# Mutations in a helical minibinder designed against HobA

The target was HobA, a *Helicobacter pylori* protein that regulates the initiation of DNA replication. The site combined helices, strands and loops, presenting both hydrophobic side chains and exposed backbone groups.

Target sequence: MKNFYDWIKEFVRDQGEFIAQQSGWLELERSSYAKLIAQTISHVLNGGSLLVSADSSRHWFLNYILSNLNPKDLKERPLLSVIDFNASSFYPKNDANLSLATIEMTYQNPMFWHVGKIENEGLKTILLSKIPSFLWLFEELKEDCLLLKEHDSLLDYKLLQLFKLFENALFSVLYNKVTL

Starting minibinder, 86 residues: MSKQQKNLAKNIDNIIKAYKKGKKGELTHEMRVAILTGFEVQYLLITGEYKGNKEQYDKYYNIFDKMSVEEMYEYAKKLYKKVIKL

Backbone model:
């Protein structure tokens, strides 16, 4: 039986190697992911609003997105129109048409950002609408979505990697360090 | 004026113009409250006063839910003026 400190040492080393081996997935999907990020950044730069939603298991990630893109201290970053769609009164339950009409009257150039499962038919209808979207899904809904595996042991790490890539790309473009 | 500011102003102005033309009956109370709340939170995002959480959204929604159509219209006009002067 290993002592606890030897077990921790081995675990930390084994996890680091496993994560490094699994991180190559970003290189394999680079061109399609870059396209999705560029489209989303372009909508933000044109004053568009990101209506962000997540499935019930990823509310933690929704909150992470919201607090990292619009931190409480504005002195450090320009503000972005990033809206908690799950919390909104126009988040669809079963009637997508009323939600779409309300969204189009409220937001100029809206864009949906959904992470995870699509948990109701109203949301599915919304995400299949003509309004552009930035979709991080477990099953293909339409072309140009980013596919993740729901039962991936590294799912949460991959979500954070994707977010940090998006965040850094967005602010690199905003500060004129990168041209789209 | 930033693109976010211009977009918000345009949407508020469209609602104000629809009211003036007598098209106010085309929206339900729920739609009016949701639209005005969305305008307010967009304004507060631009000024740095809104951080996107549900408690803040519900606060403004509940304020507007208690307003009449006329009160919401007057509020929208004041909000428009604030947005164009940012």
């Amino acid at each position: 039986m290993k002592n606890f400190y030897d077990w921790i040492k081995e675990f930390v080393r084994d996890q680091g190697e496993f994560i490094a081996q699994q991180s190559g997935w970003l290189e394999l999907e680079r061109s399609s992911y870059a396209k999705l990020i560029a489209q989303t950044i372009s909508h933000v730069l044109n004053g568009g609003s990101l209506l962000v939603s997540a499935d019930s298991s990823r509310h933690w990630f929704l909150n992470y997105i919201l607090s990292n893109l619009n931190p409480k201290d504005l002195k450090e970053r320009p503000l972005l129109s990033v809206i908690d769609f799950n919390a909104s009164s126009f988040y669809p339950k079963n009637d997508a048409n009323l939600s779409l009409a309300t969204i189009e009257m409220t937001y100029q150039n809206p864009m949906f950002w959904h992470v995870g499962k699509i948990e109701n038919e109203g949301l599915k209808t919304i995400l299949l609408s003509k309004i552009p979207s930035f979709l991080w899904l477990f099953e293909e809904l339409k072309e140009d979505c980013l596919l993740l595996k729901e039962h991936d042991s590294l799912l949460d790490y991959k979500l954070l990697q994707l977010f940090k890539l998006f965040e850094n790309a967005l602010f690199s473009v905003l500060y004129n360090k990168v041209t789209l | 004026m930033s693109k976010q500011q211009k977009n918000l102003a345009k949407n508020i102005d469209n609602i104000i113009k629809a009211y003036k033309k007598g098209k106010k009956g085309e929206l339900t109370h729920e739609m009016r409250v949701a639209i005005l709340t969305g305008f307010e939170v967009q304004y507060l995002l631009i000024t740095g006063e809104y951080k996107g959480n549900k408690e803040q959204y519900d606060k403004y929604y509940n304020i507007f839910d208690k307003m009449s159509v006329e009160e919401m219209y007057e509020y929208a006009k004041k909000l428009y003026k604030k947005v164009i002067k940012l």

In the starting model, binder helix 1 made largely polar contacts: K3 hydrogen-bonded to target N46, and Q4, N7 and N11 to the backbone of target L79, G47 and T106, respectively. Helix 2 lay against target L98 and M105 to Y107, and helix 3 against target A87 to S89.

All structures, and all judgements of whether a mutation strengthened, weakened or preserved binding, were computed rather than measured. Each variant was made from, and compared with, the current lead, initially the starting design. All mutations were in the binder.

## G38→W and Q42→H

With G38→W and Q42→H in helix 2, predicted binding was far weaker. G38 had grazed target T106 and Y107, while Q42 had hydrogen-bonded to the T106 backbone and rested on Y107. The variant could not be placed reliably. Tryptophan may have overfilled the space beside glycine, although losing glutamine could also have been responsible.

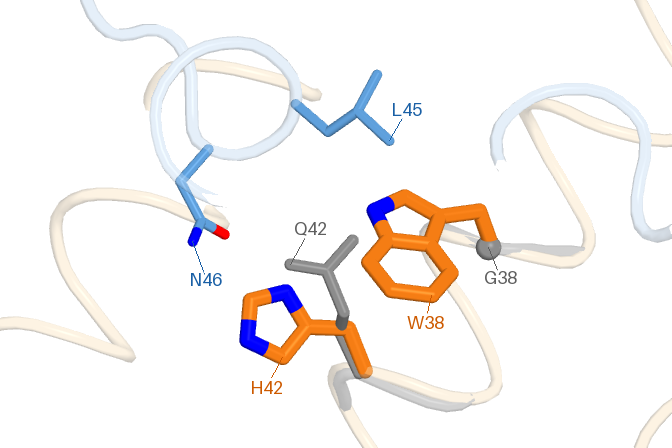
Q42→H and G38→W with target L45 and N46, the earlier binder overlaid on the new pose (old side chains gray, new ones orange, target residues blue). Each close-up shows one of several predicted models, with close polar atoms joined by dashes; a bond that most other predictions lack is treated as absent in the text.

## F39→S

F39→S, in helix 2, gave a poorer predicted binder. The phenyl ring had lain against target T106, and with serine the binding mode became uncertain. A small polar side chain presumably could not replace the ring's nonpolar surface.

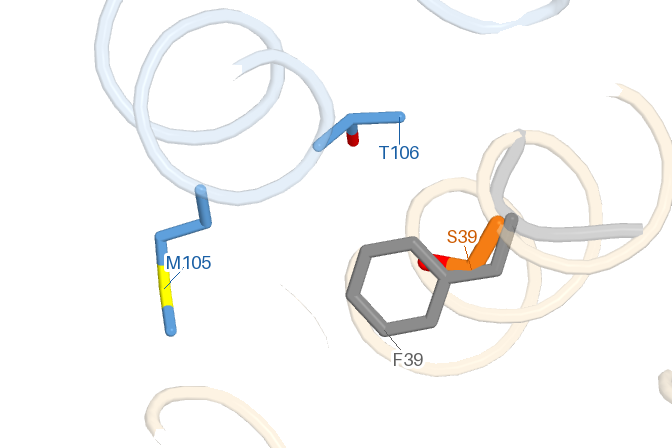
F39→S with target M105 and T106.

## M31→T and T47→F

The helix 2 pair M31→T and T47→F left predicted binding about the same and was not kept. Threonine met target T102, whereas the longer methionine had reached L98 and M105. Position 47 lost a marginal contact with target L79. New contacts elsewhere, including a salt bridge from binder E30 to target K93, may have offset these losses.

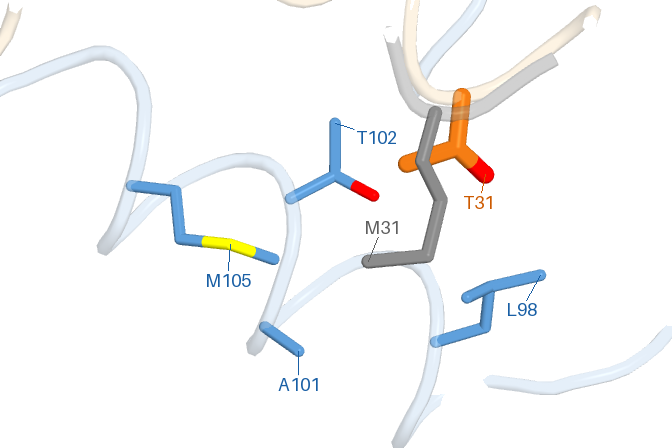
M31→T with target L98, A101, T102 and M105.

## K3→S and Q42→Y

The modelled interaction became much weaker with K3→S in helix 1 and Q42→Y in helix 2. K3 had engaged target N46 and G47, and Q42 target T106 and Y107, but no dependable complex emerged for the variant. Serine may have been too short to reach its partners, or tyrosine too bulky to replace glutamine.

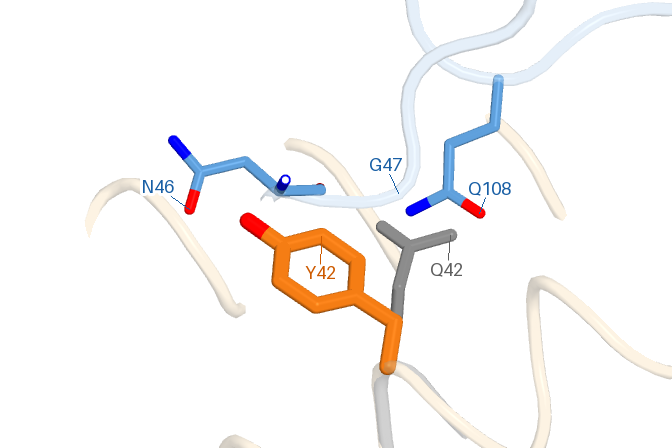
Q42→Y with target N46, G47 and Q108, the earlier binder overlaid on the new pose.

## Q4→H

Q4→H, in helix 1, was predicted to be neutral and was not retained. Glutamine's hydrogen bond to the backbone of target L79 gave way to hydrogen bonding and packing between histidine and target S81, apparently an even exchange of polar partners.

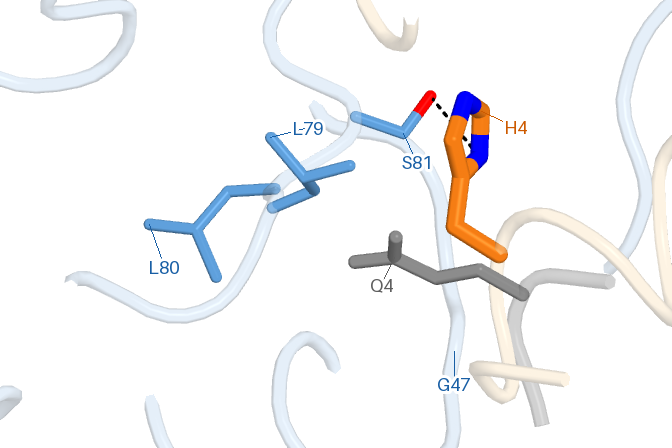
Q4→H with target G47, L79, L80 and S81.

## K54→Y

Predicted binding was essentially unchanged by K54→Y in helix 3, and the current lead stood. Both side chains rested on target A87, suggesting that lysine's aliphatic stem served that small residue as well as a ring did.

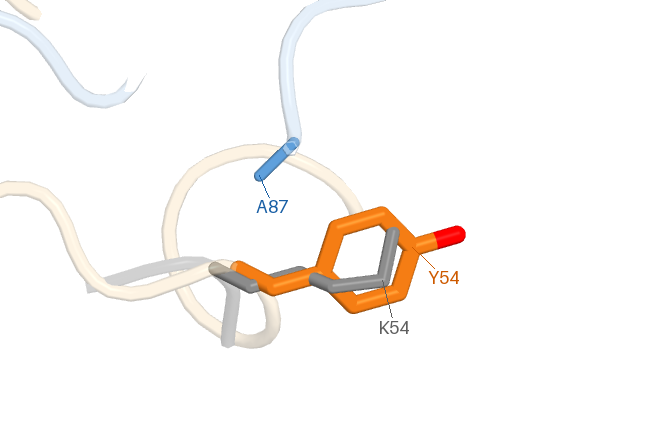
K54→Y with target A87.

## G38→T and Q42→V

The variant carrying G38→T and Q42→V was predicted to bind far more weakly. Both positions had faced target T106 and Y107, and the new placement was unreliable. Valine could not supply glutamine's side-chain hydrogen bond, and branched threonine may have crowded the target, but the two effects were not separated.

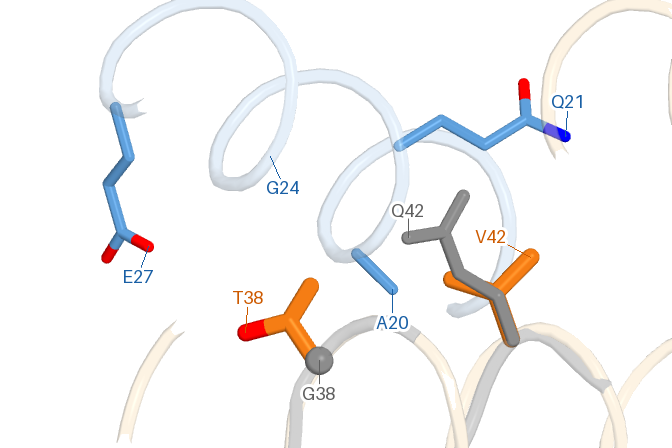
Q42→V and G38→T with target A20, Q21, G24 and E27, the earlier binder overlaid on the new pose.

## K3→T, N7→T and L45→V

K3→T and N7→T in helix 1, together with L45→V in helix 2, were expected to hurt binding severely. K3 and N7 had hydrogen-bonded to target N46 and G47, respectively, and L45 had skimmed target N70 and L79 to I83. The variant had no well-defined binding mode. Its short, β-branched side chains may have lacked reach or suited the helices poorly.

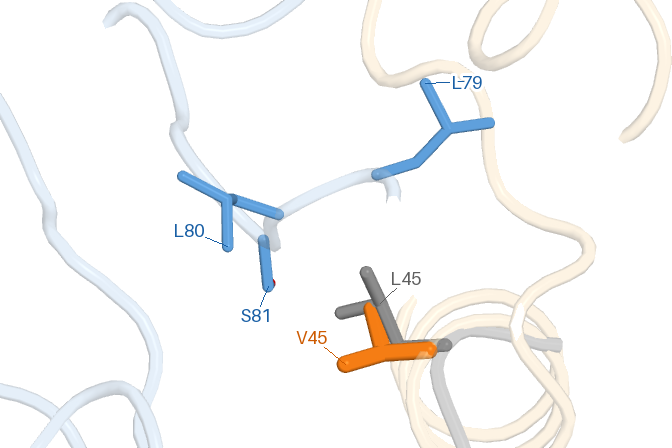
L45→V with target L79, L80 and S81, the earlier binder overlaid on the new pose.

## T47→K

T47→K, in helix 2, made no appreciable difference to predicted binding and was set aside. Like threonine, lysine only brushed target L79, consistent with a tolerant position at the edge of the interface.

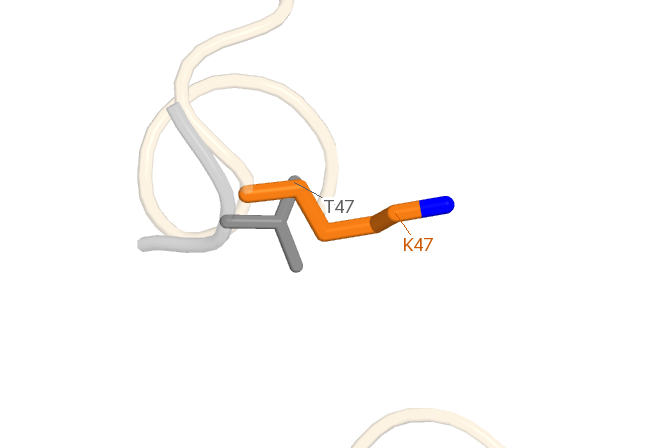
Close-up of T47→K.

## I46→L

With I46→L in helix 2, the variant was predicted to bind slightly more tightly and became the current lead. Both isomers made only glancing contact with target L79, so the contacts did not explain the gain. Leucine's greater helix propensity may have contributed.

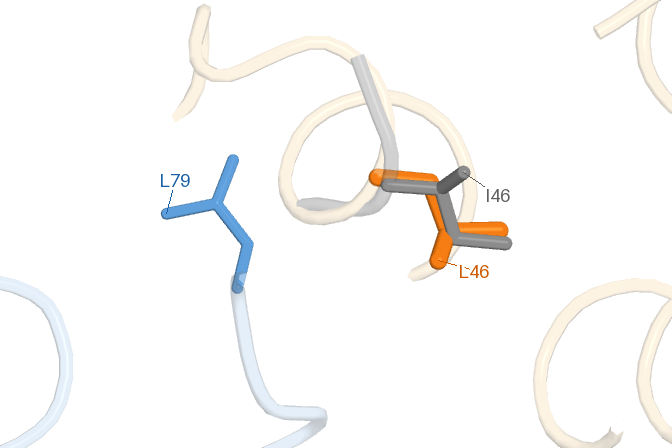
I46→L with target L79.

## N11→H and Q42→V

N11→H in helix 1, combined with Q42→V, produced a far poorer predicted binder. Both original amides had hydrogen-bonded to the backbone of target T106, and without them no trustworthy pose was found. Every variant altering Q42 had fared badly, which implicated that residue, although it was never mutated alone.

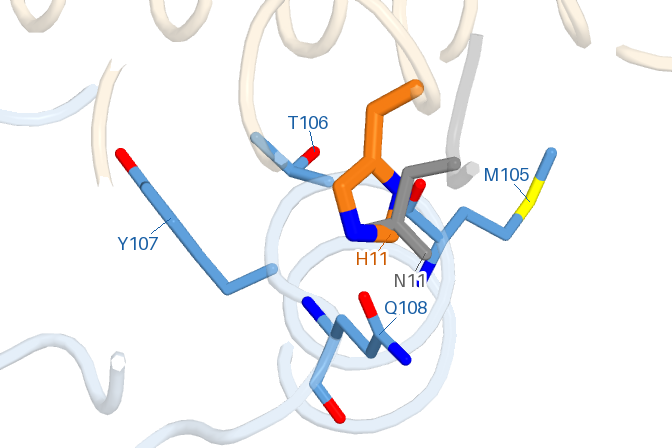
N11→H with target M105, T106, Y107 and Q108.

## M31→Q, A34→F and K51→D

Predicted binding was far stronger with M31→Q and A34→F in helix 2 and K51→D in the following loop, and all three were carried forward. Q31 exchanged methionine's contacts with target L98 and M105 for packing and a hydrogen bond at T102. Where alanine had scarcely reached the target, F34 settled against F90, T102, I103, T106 and Y107. D51 lightly touched target K72, whereas lysine had lacked a steady partner in the current lead.

Filling a largely nonpolar hollow with a ring was a plausible source of the gain, but no variant isolated it. The improvement came despite lost hydrogen bonds from binder K3 to target N46 and from binder Y57 to target S89.

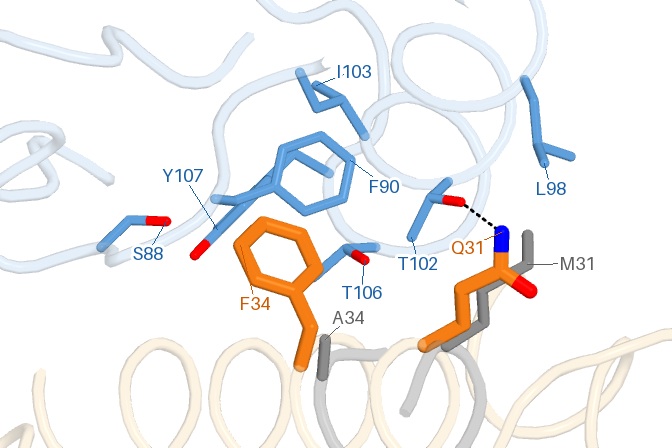
A34→F and M31→Q with target S88, F90, L98, T102, I103, T106 and Y107.

## A9→L and V33→T

A9→L in helix 1 and V33→T in helix 2 were together expected to help slightly, and both entered the current lead. Neither position contacted the target steadily, before or after. Binder E30 gained a contact with target F90, and binder F34 with target S88, so the effect may have been indirect.

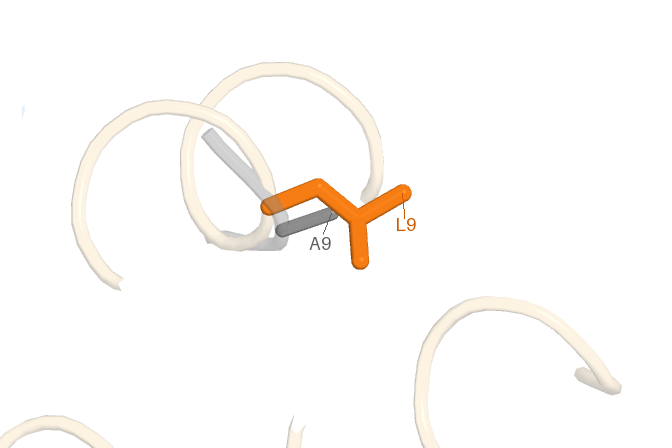
Close-up of A9→L.

## Q31→W

Q31→W weakened the modelled interaction greatly and was discarded. Glutamine had lain against target L98 and T102, hydrogen-bonding to the latter, whereas the tryptophan variant found no reliable placement. Because methionine and threonine had also been tolerated here, the rigid bulk of the indole was a likelier cause than the lost hydrogen bond.

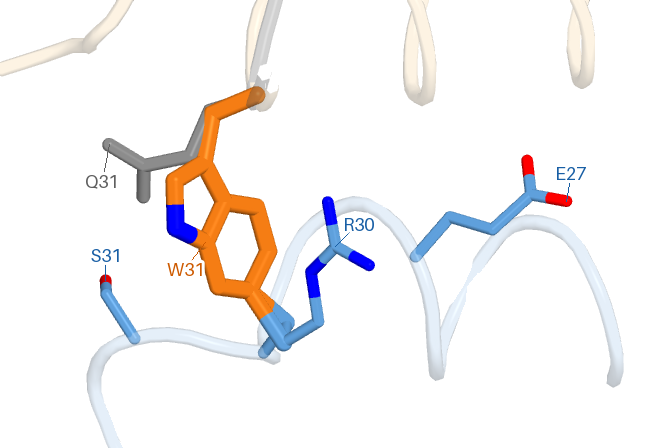
Q31→W with target E27, R30 and S31, the earlier binder overlaid on the new pose.

## N11→V

N11→V, in helix 1, gave a slightly better predicted binder and was kept. Asparagine's hydrogen bond to the backbone of target T106 was replaced by packing across target M105, T106, Y107 and Q108, and neighbouring binder K10 now met Q108 too. The broader nonpolar contact apparently outweighed the hydrogen bond.

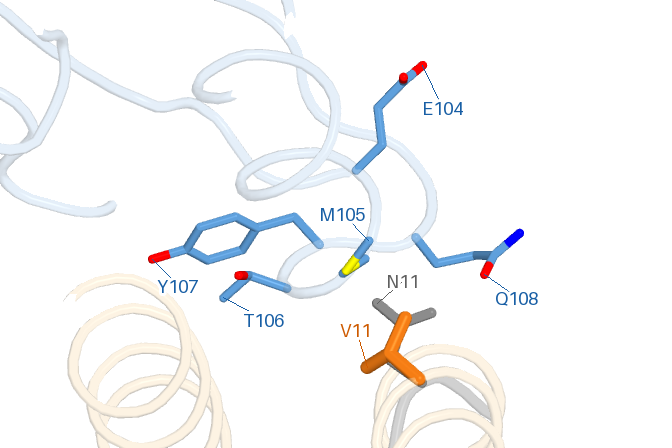
N11→V with target E104, M105, T106, Y107 and Q108.

## A18→I

The modelled interaction was about as strong with A18→I in helix 1, which was not adopted. Neither residue had a steady target partner, so the added hydrophobic bulk probably had no target surface to cover.

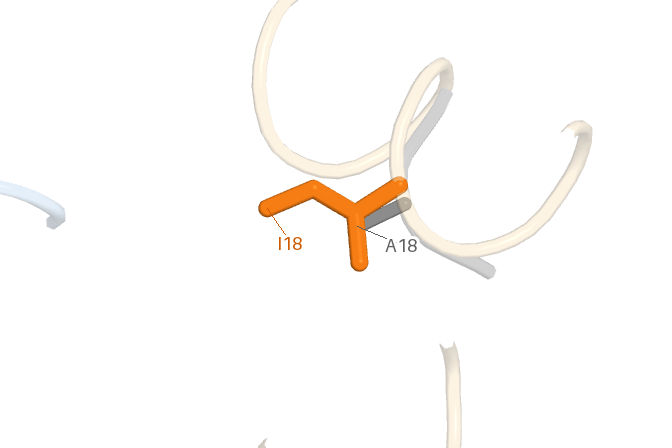
Close-up of A18→I.

## V41→E and D51→S

With V41→E in helix 2 and D51→S in the loop, predicted binding was slightly stronger, and the variant became the current lead. Valine had grazed target I83, and glutamate grazed both I83 and Y107. D51 had by then formed a salt bridge with target K72, which serine gave up.

Meanwhile, binder L45 and Y50 came to rest on target I83, and Y50 hydrogen-bonded to the backbone of target D84. A closer fit to this strand may have repaid the lost charge pair, although neither mutation could be credited alone.

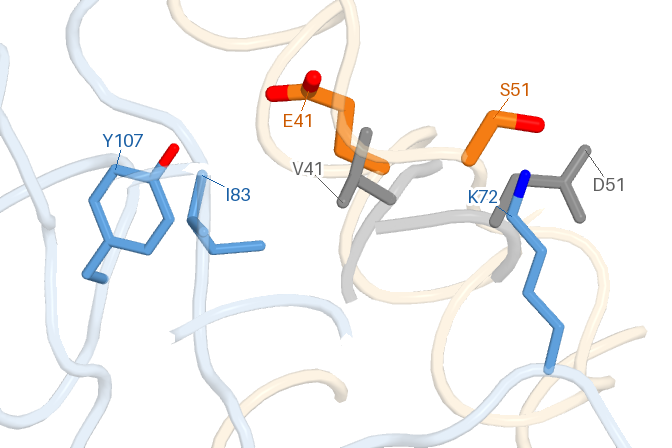
V41→E and D51→S with target K72, I83 and Y107.

## I15→V, E41→Q and Y80→K

I15→V, E41→Q and Y80→K, in helices 1, 2 and 4, left predicted binding much as it was and were not kept. Position 15 remained in faint contact with target M105, and position 41 with target I83 and Y107, while position 80 had no steady target partner either way. The result suggested that a negative charge at position 41 was dispensable.

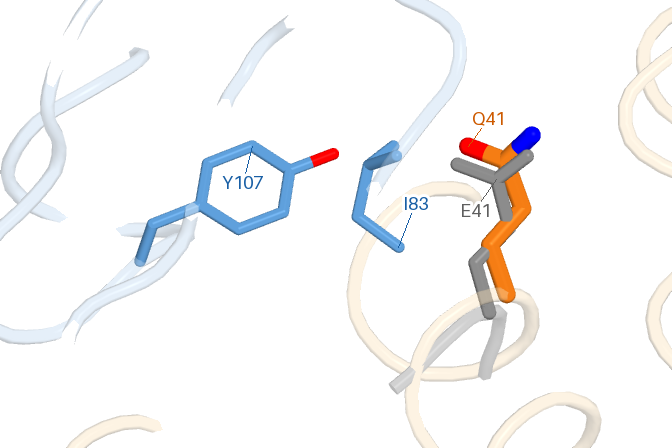
E41→Q with target I83 and Y107.

## Final design

The best design overall was the V41→E and D51→S variant. Relative to the start, it carried A9→L, N11→V, M31→Q, V33→T, A34→F, V41→E, I46→L and K51→S. It was predicted to bind far more tightly than the starting design, through a confidently modelled interface.

Final sequence: MSKQQKNLLKVIDNIIKAYKKGKKGELTHEQRTFILTGFEEQYLLLTGEYSGNKEQYDKYYNIFDKMSVEEMYEYAKKLYKKVIKL

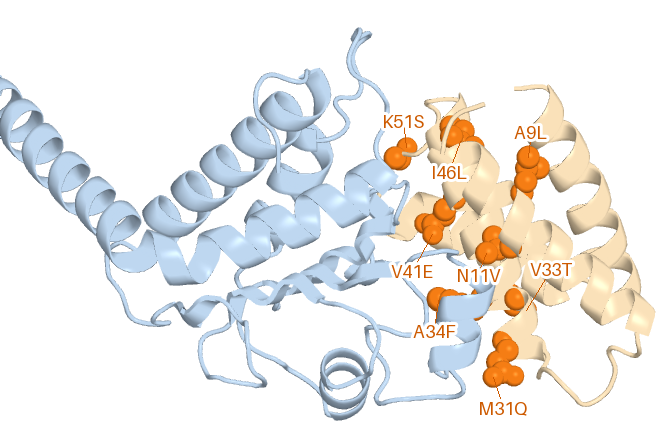
The whole final complex, with the target in pale blue, the binder in pale orange and side chains that differ from the start as orange spheres.

## What the predictions favored against HobA

The predictions favored close coverage of target T102 to Q108. On the binder, this meant aromatic rings at positions 34 and 39, a compact hydrophobic residue at 11, and glutamines at 31 and 42 to hydrogen-bond with target T102 and the T106 backbone. Single mutations supported F39 and V11, whereas the benefits of F34, Q31 and Q42 were inferred mainly from combined changes.

Around this core, the favored models used polar binder residues K3, Q4 and N7 to reach the target backbone at L45, L79 and G47. Binder L45 and Y50 covered the target strand around I83, and binder Y57 and Y61 lay against target S89. Binder positions 18, 47 and 54 accepted the replacements tried without predicted benefit, and a salt bridge to target K72 appeared unnecessary.

The predictions disfavored tryptophan at binder position 31, serine at 39, the joint introduction of short branched residues at 3, 7 and 45, and every combination that replaced Q42, including those that enlarged G38.